Student: Which surface of the target does this minibinder cover?

The target is a DUF2528 family protein from Gilliamella: MSKKTYELNWYGSFFITIQLDHEKDIEQIFKEMNEYWGGCEDRLRKYNDNITYVGLKLIAERAFYLIVQDLTSVEELRSKIKDEEGFWDIDEKQGIKIIDYYWSGLDDFGITITEVGND

The starting binder is: SLREEFLALVRKAARNDKKLKKVAREFFEEVKKTVQEAKEIGYEIFKILKEEGGSQEGYFIVFDLYHEAKEKLLQ

Here is the predicted structure of the unmutated complex.
């Protein structure tokens, strides 16, 4: 499958699911996004030069920034993130789609790992 | 009060991630006694970051520090 889905998880409190269409030139988009913001070389080194992981983390961090300020729907988040400086190409048409997120707030949650069948 | 003094320091540091990390860590360490208090501190700092135009990394710094404080309280 050309599309791969990634779930990023911080503390069992913030989750974001992002789908990448690897038939599109998403790595070039992530490279340009990473270079727009200072510290691009340090971010690459942290992820062993995996630009895909760098891009996913940058998207997740910007999403958190938007979510914490104004609780938004996933649809609103998809729209708002494209208005953010450097995140203009984070768009389903470019092969990058935020599927869903969950933000518990600063409440005390346990992590639940659930295997979902695709039968 | 100590709480008000730290909130003022956070406001001054809101746009400087290194300063914010230092002040926020001290705030969590000096004021909190319970997870509920740590949660309240975290939200007040998020509010200040929104008001002062804090960076996206600043929000994550506070998020990380809250969880660090929570873990210490739960030990």
């Amino acid at each position: 499958m050309s599309k791969k889905t990634y779930e990023l998880n911080w503390y069992g409190s913030f989750f974001i699911t992002i789908q990448l269409d690897h038939e599109k030139d998403i790595e070039q988009i992530f490279k340009e996004m990473n270079e727009y913001w200072g510290g691009c070389e340090d971010r690459l080194r942290k992820y062993n030069d995996n630009i895909t992981y760098v891009g996913l983390k940058l998207i997740a961090e910007r999403a958190f920034y938007l979510i914490v300020q104004d609780l938004t729907s996933v649809e609103e988040l998809r729209s708002k993130i494209k208005d953010e400086e450097g995140f203009w190409d984070i768009d389903e048409k470019q092969g990058i789609k935020i599927i869903d997120y969950y933000w518990s707030g600063l409440d005390d949650f346990g992590i639940t790992i659930t295997e979902v069948g695709n039968d | 009060s100590l709480r008000e003094e730290f909130l003022a320091l956070v406001r001054k540091a809101a746009r400087n991630d290194k300063k914010l990390k230092k002040v926020a860590r001290e705030f969590f360490e000096e004021v909190k006694k319970t997870v509920q208090e740590a949660k309240e501190i975290g939200y007040e700092i998020f509010k200040i970051l929104k008001e002062e135009g804090g960076s996206q990394e600043g929000y994550f710094i506070v998020f990380d520090l809250y969880h660090e404080a929570k873990e210490k309280l739960l030990q």

Tutor: The binder's third and fourth helices cover target strand and loop residues around Trp10 and Tyr11, a helical face from Glu61 to Gln69, and a loop carrying Leu106, Asp107 and Asp108. All structures and binding outcomes here are computed, not measured. Each round mutates the best design so far, called the template.

Student: True or false: phenylalanine 27 to leucine strengthens binding.

Tutor: True, predicted binding improves, and this becomes the template. Neither side chain, in helix 2, keeps contact with the target, while binder Phe46 and Tyr59 lose touch with target Phe64. The contacts don't explain the gain.

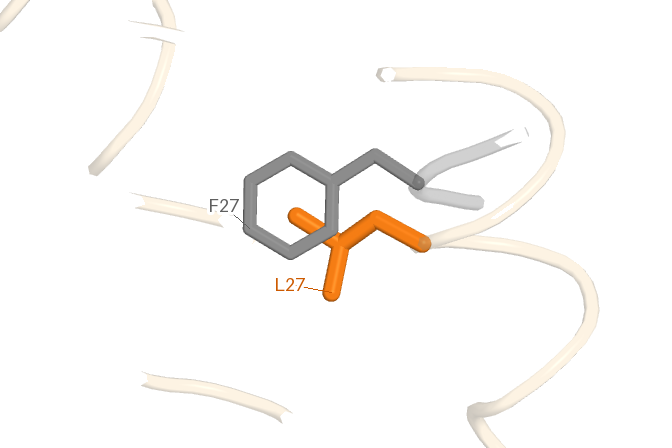
Phenylalanine 27 to leucine, with no target residue nearby; close-ups show old side chains gray, new ones orange and target residues blue. Only one of the repeated predictions is pictured each time, with dashes for its possible hydrogen bonds; only those that persist from model to model count as bonds in the text.

Student: Tell me what lysine 50 to leucine with tyrosine 66 to alanine does to affinity.

Tutor: It sharply lowers predicted affinity, leaving no reliable pose. Lys50, in helix 3, bonds to target Gln69's backbone and pairs with target Asp70; Tyr66, in helix 4, hydrogen-bonds to target Leu106's backbone. Neither replacement side chain can do that, but their effects can't be separated.

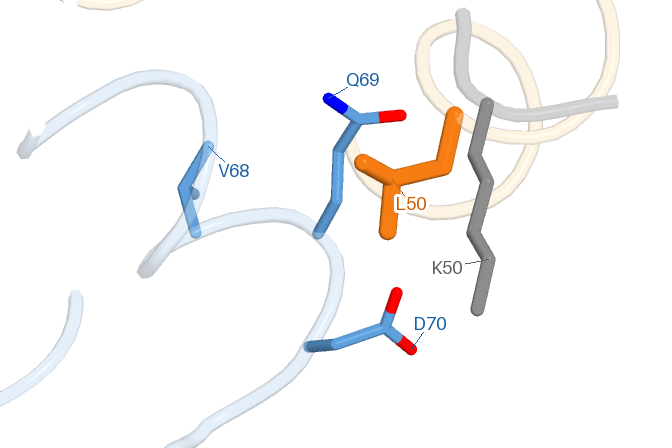
Lysine 50 to leucine, overlaid on the earlier pose, near target Val68, Gln69 and Asp70.

Student: What's the binding outcome of serine 55 to methionine with phenylalanine 63 to tyrosine?

Tutor: A large predicted reduction, with placement uncertain. Loop residue Ser55 only grazes target Tyr65, whereas Phe63, in helix 4, nestles among target Trp10, Tyr11, Ser13, Phe14, Phe64, Trp103 and Leu106. A hydroxyl may suit that largely hydrophobic pocket poorly, though methionine could contribute.

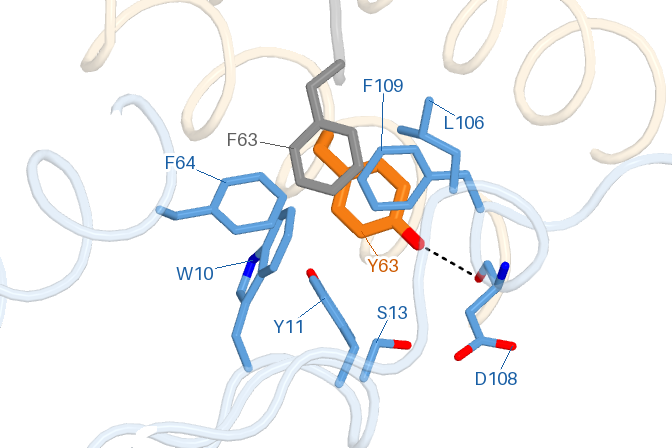
Phenylalanine 63 to tyrosine, with target Trp10, Tyr11, Phe64 and Leu106.

Student: True or false: phenylalanine 46 to arginine with phenylalanine 60 to methionine strengthens binding.

Tutor: False; predicted binding is far weaker, with no dependable docking. Phe46, in helix 3, rests on target Val68 and Leu106; Phe60, in helix 4, meets target Trp10, Glu61 and Phe64. Burying a charge or losing either ring could be costly.

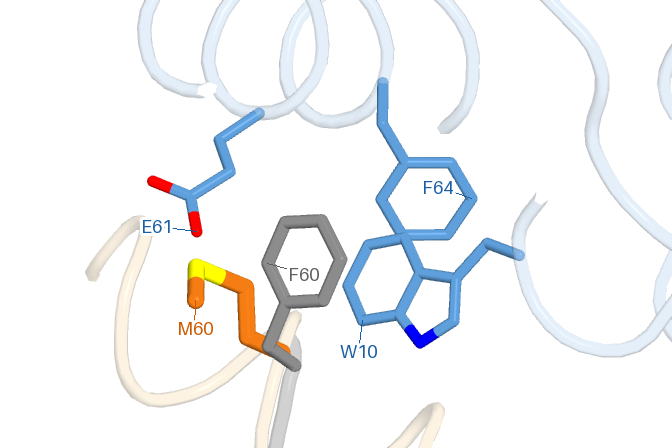
Phenylalanine 60 to methionine, with target Trp10, Glu61 and Phe64.

Student: Tell me what phenylalanine 6 to leucine does to affinity.

Tutor: It lowers predicted affinity. Neither residue, in helix 1, steadily touches the target, so any explanation, such as looser packing within the binder, is a guess.

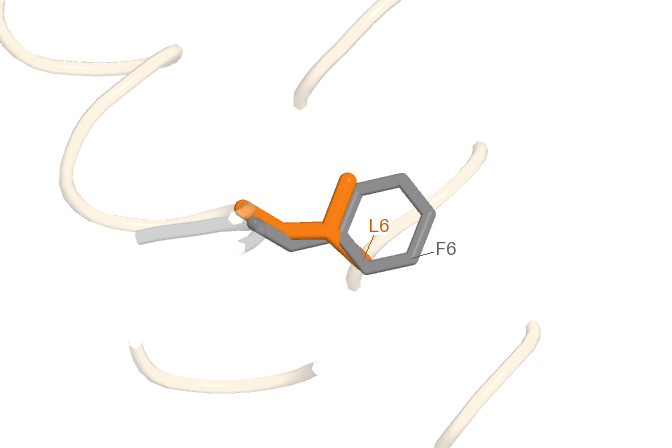
Phenylalanine 6 to leucine, with no target residue nearby.

Student: What's the outcome of lysine 39 to tyrosine with glutamine 56 to threonine?

Tutor: A reduction in modelled binding. In helix 3, Tyr39 lies against target Leu106 and Asp107 but forfeits lysine's salt bridge to Asp107. In helix 4, Thr56 keeps glutamine's contacts with target Glu61, Arg62 and Tyr65, including the Arg62 hydrogen bond. The lost charge is the likelier cause, though unproven.

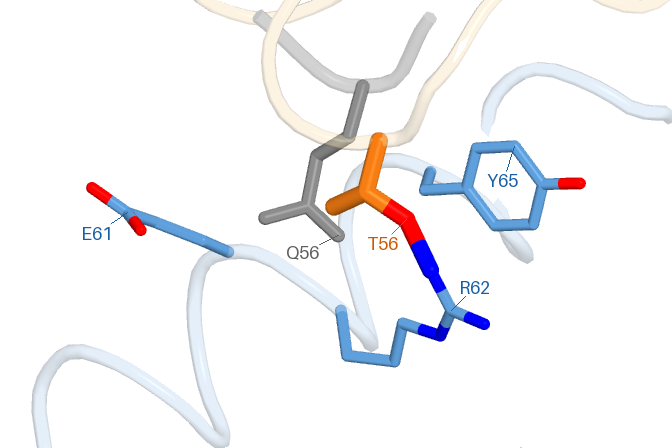
Glutamine 56 to threonine, with target Glu61, Arg62 and Tyr65.

Student: True or false: phenylalanine 46 to lysine with phenylalanine 63 to histidine strengthens binding.

Tutor: False; predicted binding collapses, and no trustworthy pose emerges. Both rings occupy hydrophobic surface around target Leu106, which probably compensates poorly for stripping water from polar replacements.

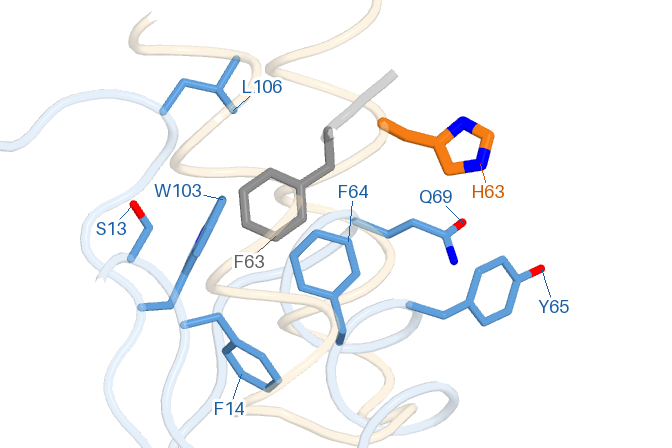
Phenylalanine 63 to histidine, overlaid on the earlier pose, near target Phe14, Phe64, Trp103 and Leu106.

Student: Tell me what lysine 21 to glutamate with tyrosine 43 to leucine does to affinity.

Tutor: It raises predicted affinity, and both enter the template. Position 21, in helix 2, stays off the interface. Leu43, in helix 3, retains contact with target Leu106 without tyrosine's backbone hydrogen bond, so that bond looks dispensable. Binder Phe46 also reaches target Trp103, and binder His67 bonds to target Ser13. Neither mutation can take sole credit.

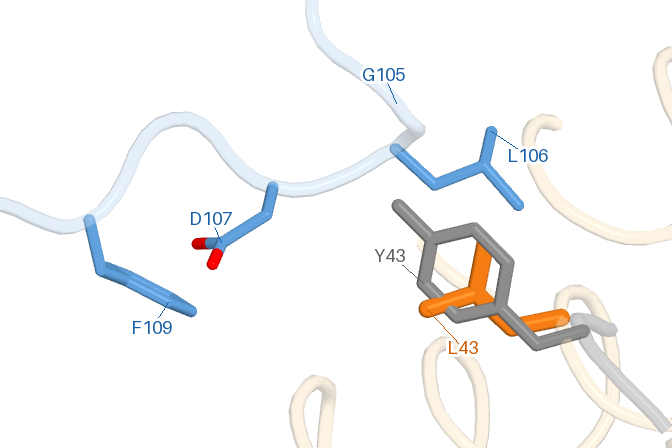
Tyrosine 43 to leucine, with target Gly105, Leu106 and Asp107.

Student: What's the outcome of aspartate 64 to leucine?

Tutor: A large reduction in predicted binding. Binder Asp64, in helix 4, hydrogen-bonds to target Tyr11; leucine merely leans on it. This spot apparently needs a polar partner.

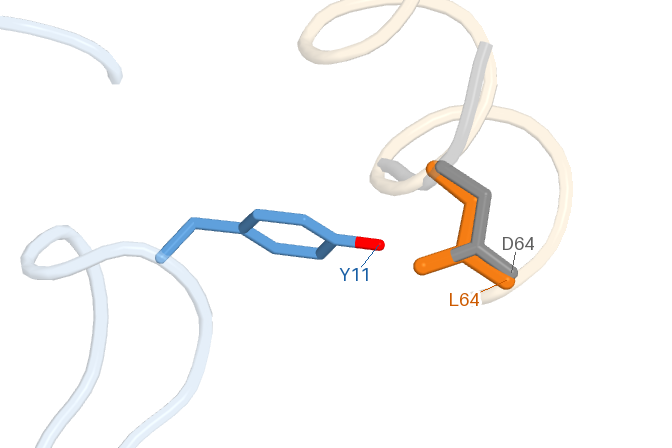
Aspartate 64 to leucine, beside target Tyr11.

Student: True or false: lysine 32 to proline strengthens binding.

Tutor: True, modelled binding improves, so Pro32 joins the template. This loop position has no lasting target contact either way. Proline might stiffen the loop, but the contacts offer no explanation.

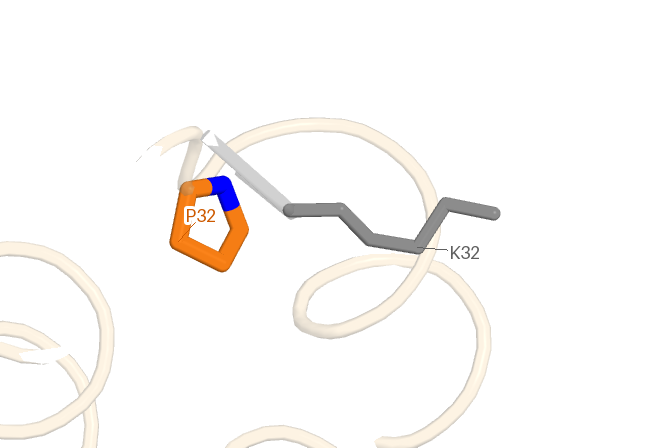
Lysine 32 to proline, with the old binder overlaid on the new pose and no target residue nearby.

Student: Tell me what glutamine 56 to tryptophan with histidine 67 to glutamine does to affinity.

Tutor: It greatly lowers predicted affinity. Trp56 additionally reaches target Trp37 and Leu58 but loses the hydrogen bond to target Arg62. Gln67, in helix 4, still touches target Tyr11 but drops the Ser13 bond, and binder Phe63 loses target Trp103. The extra packing seemingly can't offset these losses.

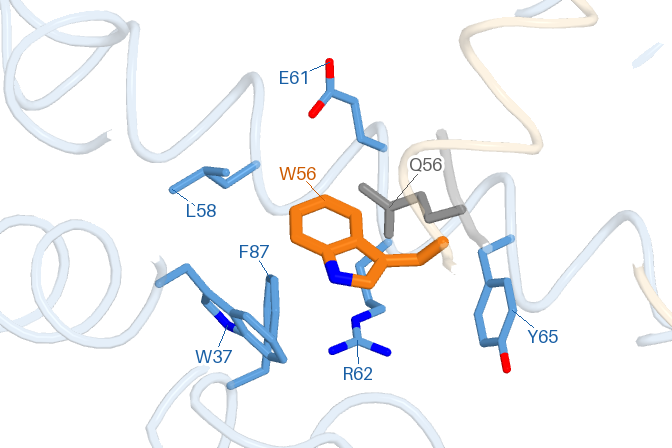
Glutamine 56 to tryptophan, with target Trp37, Leu58, Arg62 and Tyr65.

Student: What's the outcome of phenylalanine 46 to proline with lysine 50 to glutamate?

Tutor: A steep predicted reduction, without a credible pose. Proline removes the ring touching target Val68, Trp103 and Leu106 and may distort helix 3. Glutamate can't donate lysine's hydrogen bond to target Gln69's backbone. Either might suffice.

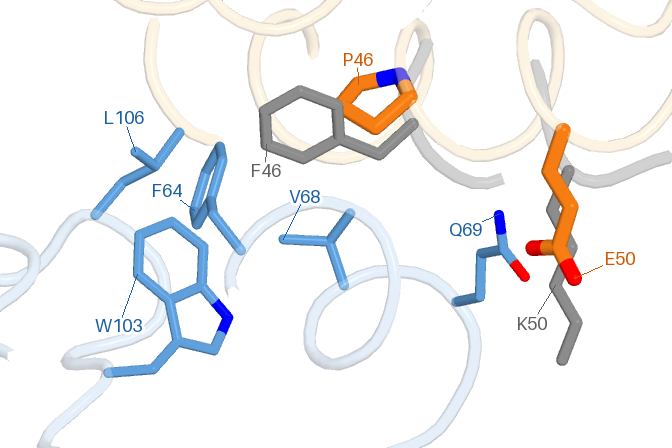
Phenylalanine 46 to proline and lysine 50 to glutamate, with target Val68, Gln69, Trp103 and Leu106.

Student: True or false: tyrosine 66 to valine with histidine 67 to phenylalanine strengthens binding.

Tutor: True, predicted binding improves, and both join the template. Val66 still touches target Leu106, whose backbone now bonds to binder Lys70 instead of Tyr66. Phe67 gives up histidine's hydrogen bond but spreads across target Tyr11, Ser13, Leu106 and Asp108. Broader packing plausibly helps, though the pair is only tested together.

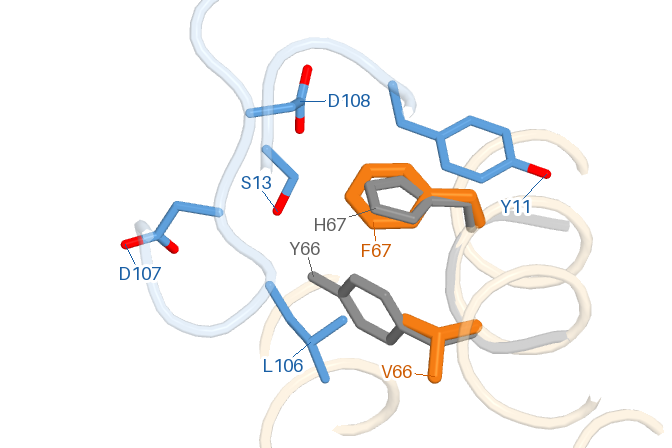
Histidine 67 to phenylalanine and tyrosine 66 to valine, with target Tyr11, Ser13, Leu106 and Asp108.

Student: Tell me what phenylalanine 67 to aspartate does to affinity.

Tutor: It lowers predicted affinity markedly. The pose shifts: Asp67 pairs with target Lys46, and binder Lys39 leaves target Asp107 for Trp10 and Tyr11. Losing the ring and putting negative charge near target Asp108 probably both disfavor the original arrangement.

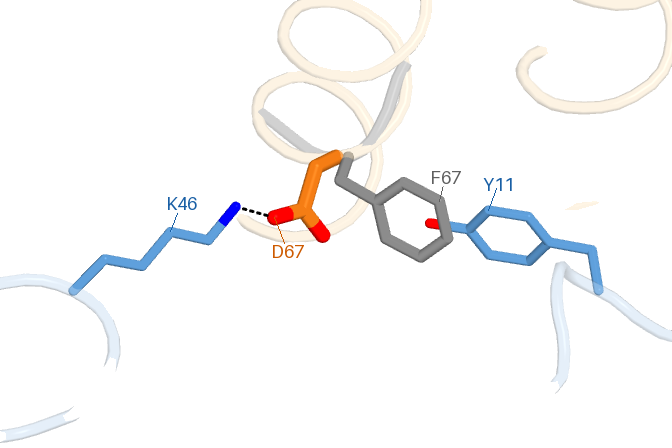
Phenylalanine 67 to aspartate, with the old binder overlaid on the new pose, near target Tyr11 and Lys46.

Student: What's the outcome of phenylalanine 63 to methionine?

Tutor: A reduction in predicted binding. Methionine keeps target Trp10, Tyr11, Phe64 and Leu106 but misses Ser13, Phe14 and Trp103. Though hydrophobic, it seems to fill the pocket less fully.

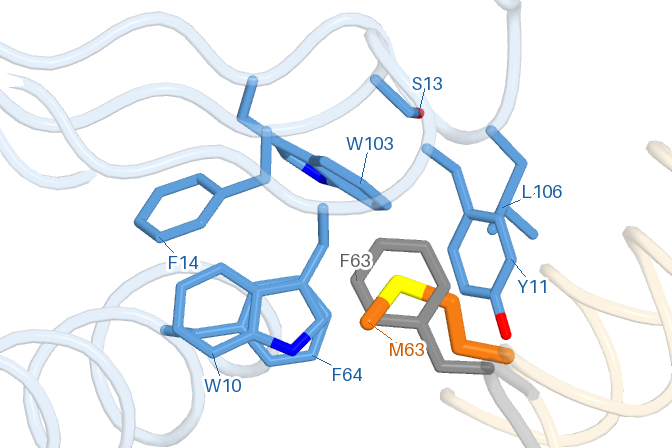
Phenylalanine 63 to methionine, with target Trp10, Phe14, Phe64 and Trp103.

Student: True or false: phenylalanine 46 to tyrosine strengthens binding.

Tutor: False; modelled binding gets much weaker. Both rings touch target Phe64, Val68, Trp103 and Leu106, so the contacts don't account for it. Perhaps the hydroxyl is buried without a partner.

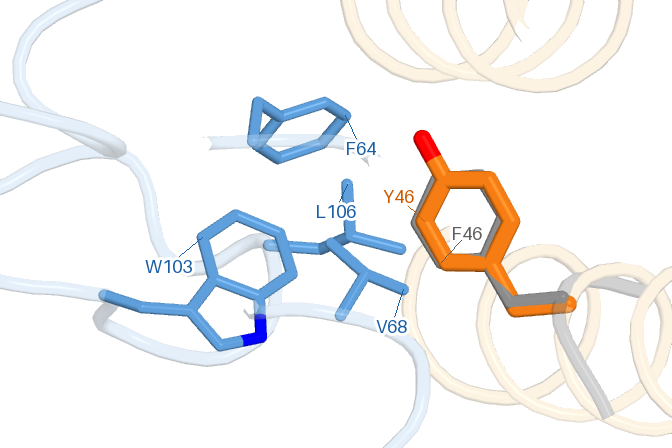
Phenylalanine 46 to tyrosine, with target Phe64, Val68, Trp103 and Leu106.

Student: Tell me what lysine 70 to leucine does to affinity.

Tutor: It cuts predicted affinity severely. Lys70, in helix 4, bonds to target Leu106's backbone and forms a salt bridge with target Asp108; leucine makes no steady contact. Binder Lys39 also loses target Asp107, suggesting that Lys70 secures the grip on this acidic loop.

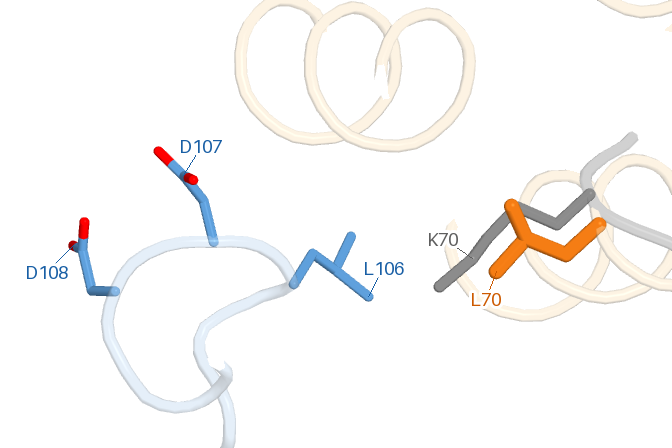
Lysine 70 to leucine, with target Leu106, Asp107 and Asp108.

Student: What's the outcome of phenylalanine 63 to asparagine?

Tutor: A large predicted reduction. Small, polar asparagine retains only target Trp10 and Phe64. It fares worse than methionine, consistent with a pocket that wants hydrophobic bulk.

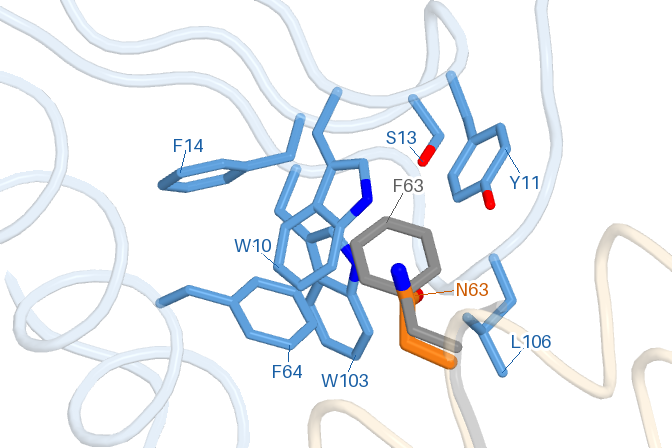
Phenylalanine 63 to asparagine, with target Trp10, Phe14, Phe64 and Trp103.

Student: True or false: leucine 43 to serine strengthens binding.

Tutor: False; predicted binding weakens. Leucine sits against target Gly105 and Leu106, while serine just brushes Leu106 and Asp107. Binder Lys39 switches its salt bridge from target Asp107 to Asp108, and binder Phe67 loses target Ser13 and Leu106. Serine is probably too small to brace this loop.

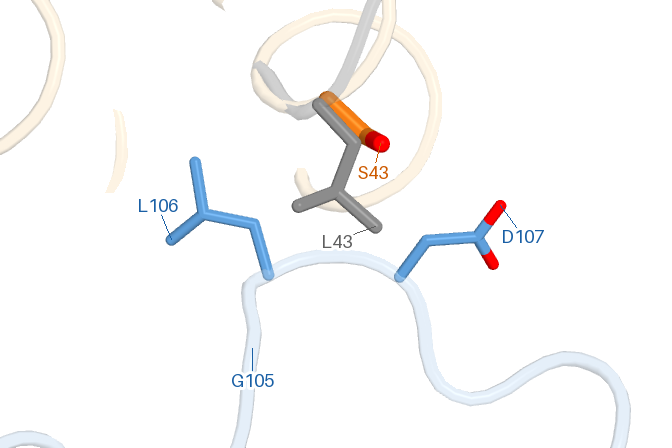
Leucine 43 to serine, with target Gly105, Leu106 and Asp107.

Student: Which design comes out best?

Tutor: The template carrying Glu21, Leu27, Pro32, Leu43, Val66 and Phe67. Its modelled interface is confident, and it is predicted to bind far better than the start.

Its sequence is: SLREEFLALVRKAARNDKKLEKVARELFEEVPKTVQEAKEIGLEIFKILKEEGGSQEGYFIVFDLVFEAKEKLLQ

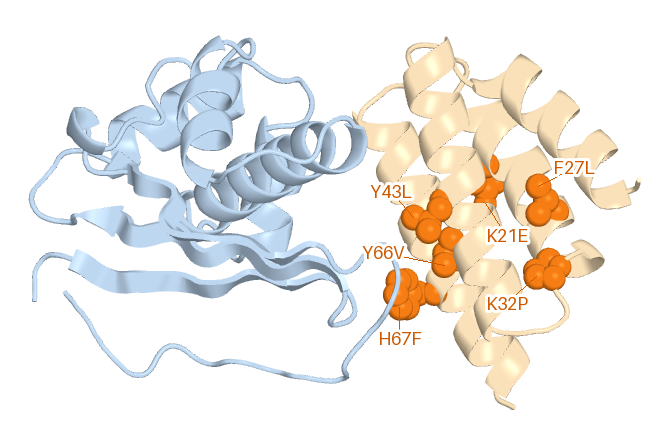
The final complex, target pale blue and binder pale orange, with side chains that differ from the start as orange spheres.

Student: So what does this target want from a binder?

Tutor: The predictions favor phenylalanine at binder positions 46 and 63, filling the hydrophobic surface around target Phe64, Trp103 and Leu106. Binder Leu43 and Phe67 extend that packing. Phe60, Val66 and Tyr59 also contribute contacts, though none is tested alone.

Around the rim, they favor binder Lys70 for target Asp108 and the Leu106 backbone, and binder Asp64 for target Tyr11. With less direct evidence, they favor binder Lys39 for target Asp107, Lys50 for target Gln69, and a hydrogen-bonding residue at 56 for target Arg62.

They disfavor polar or smaller replacements at 46 and 63, even one added hydroxyl at 46, as well as serine at 43, aspartate at 67 and leucine at 64 or 70. Positions away from the interface matter too, but the contacts give no rule for choosing them.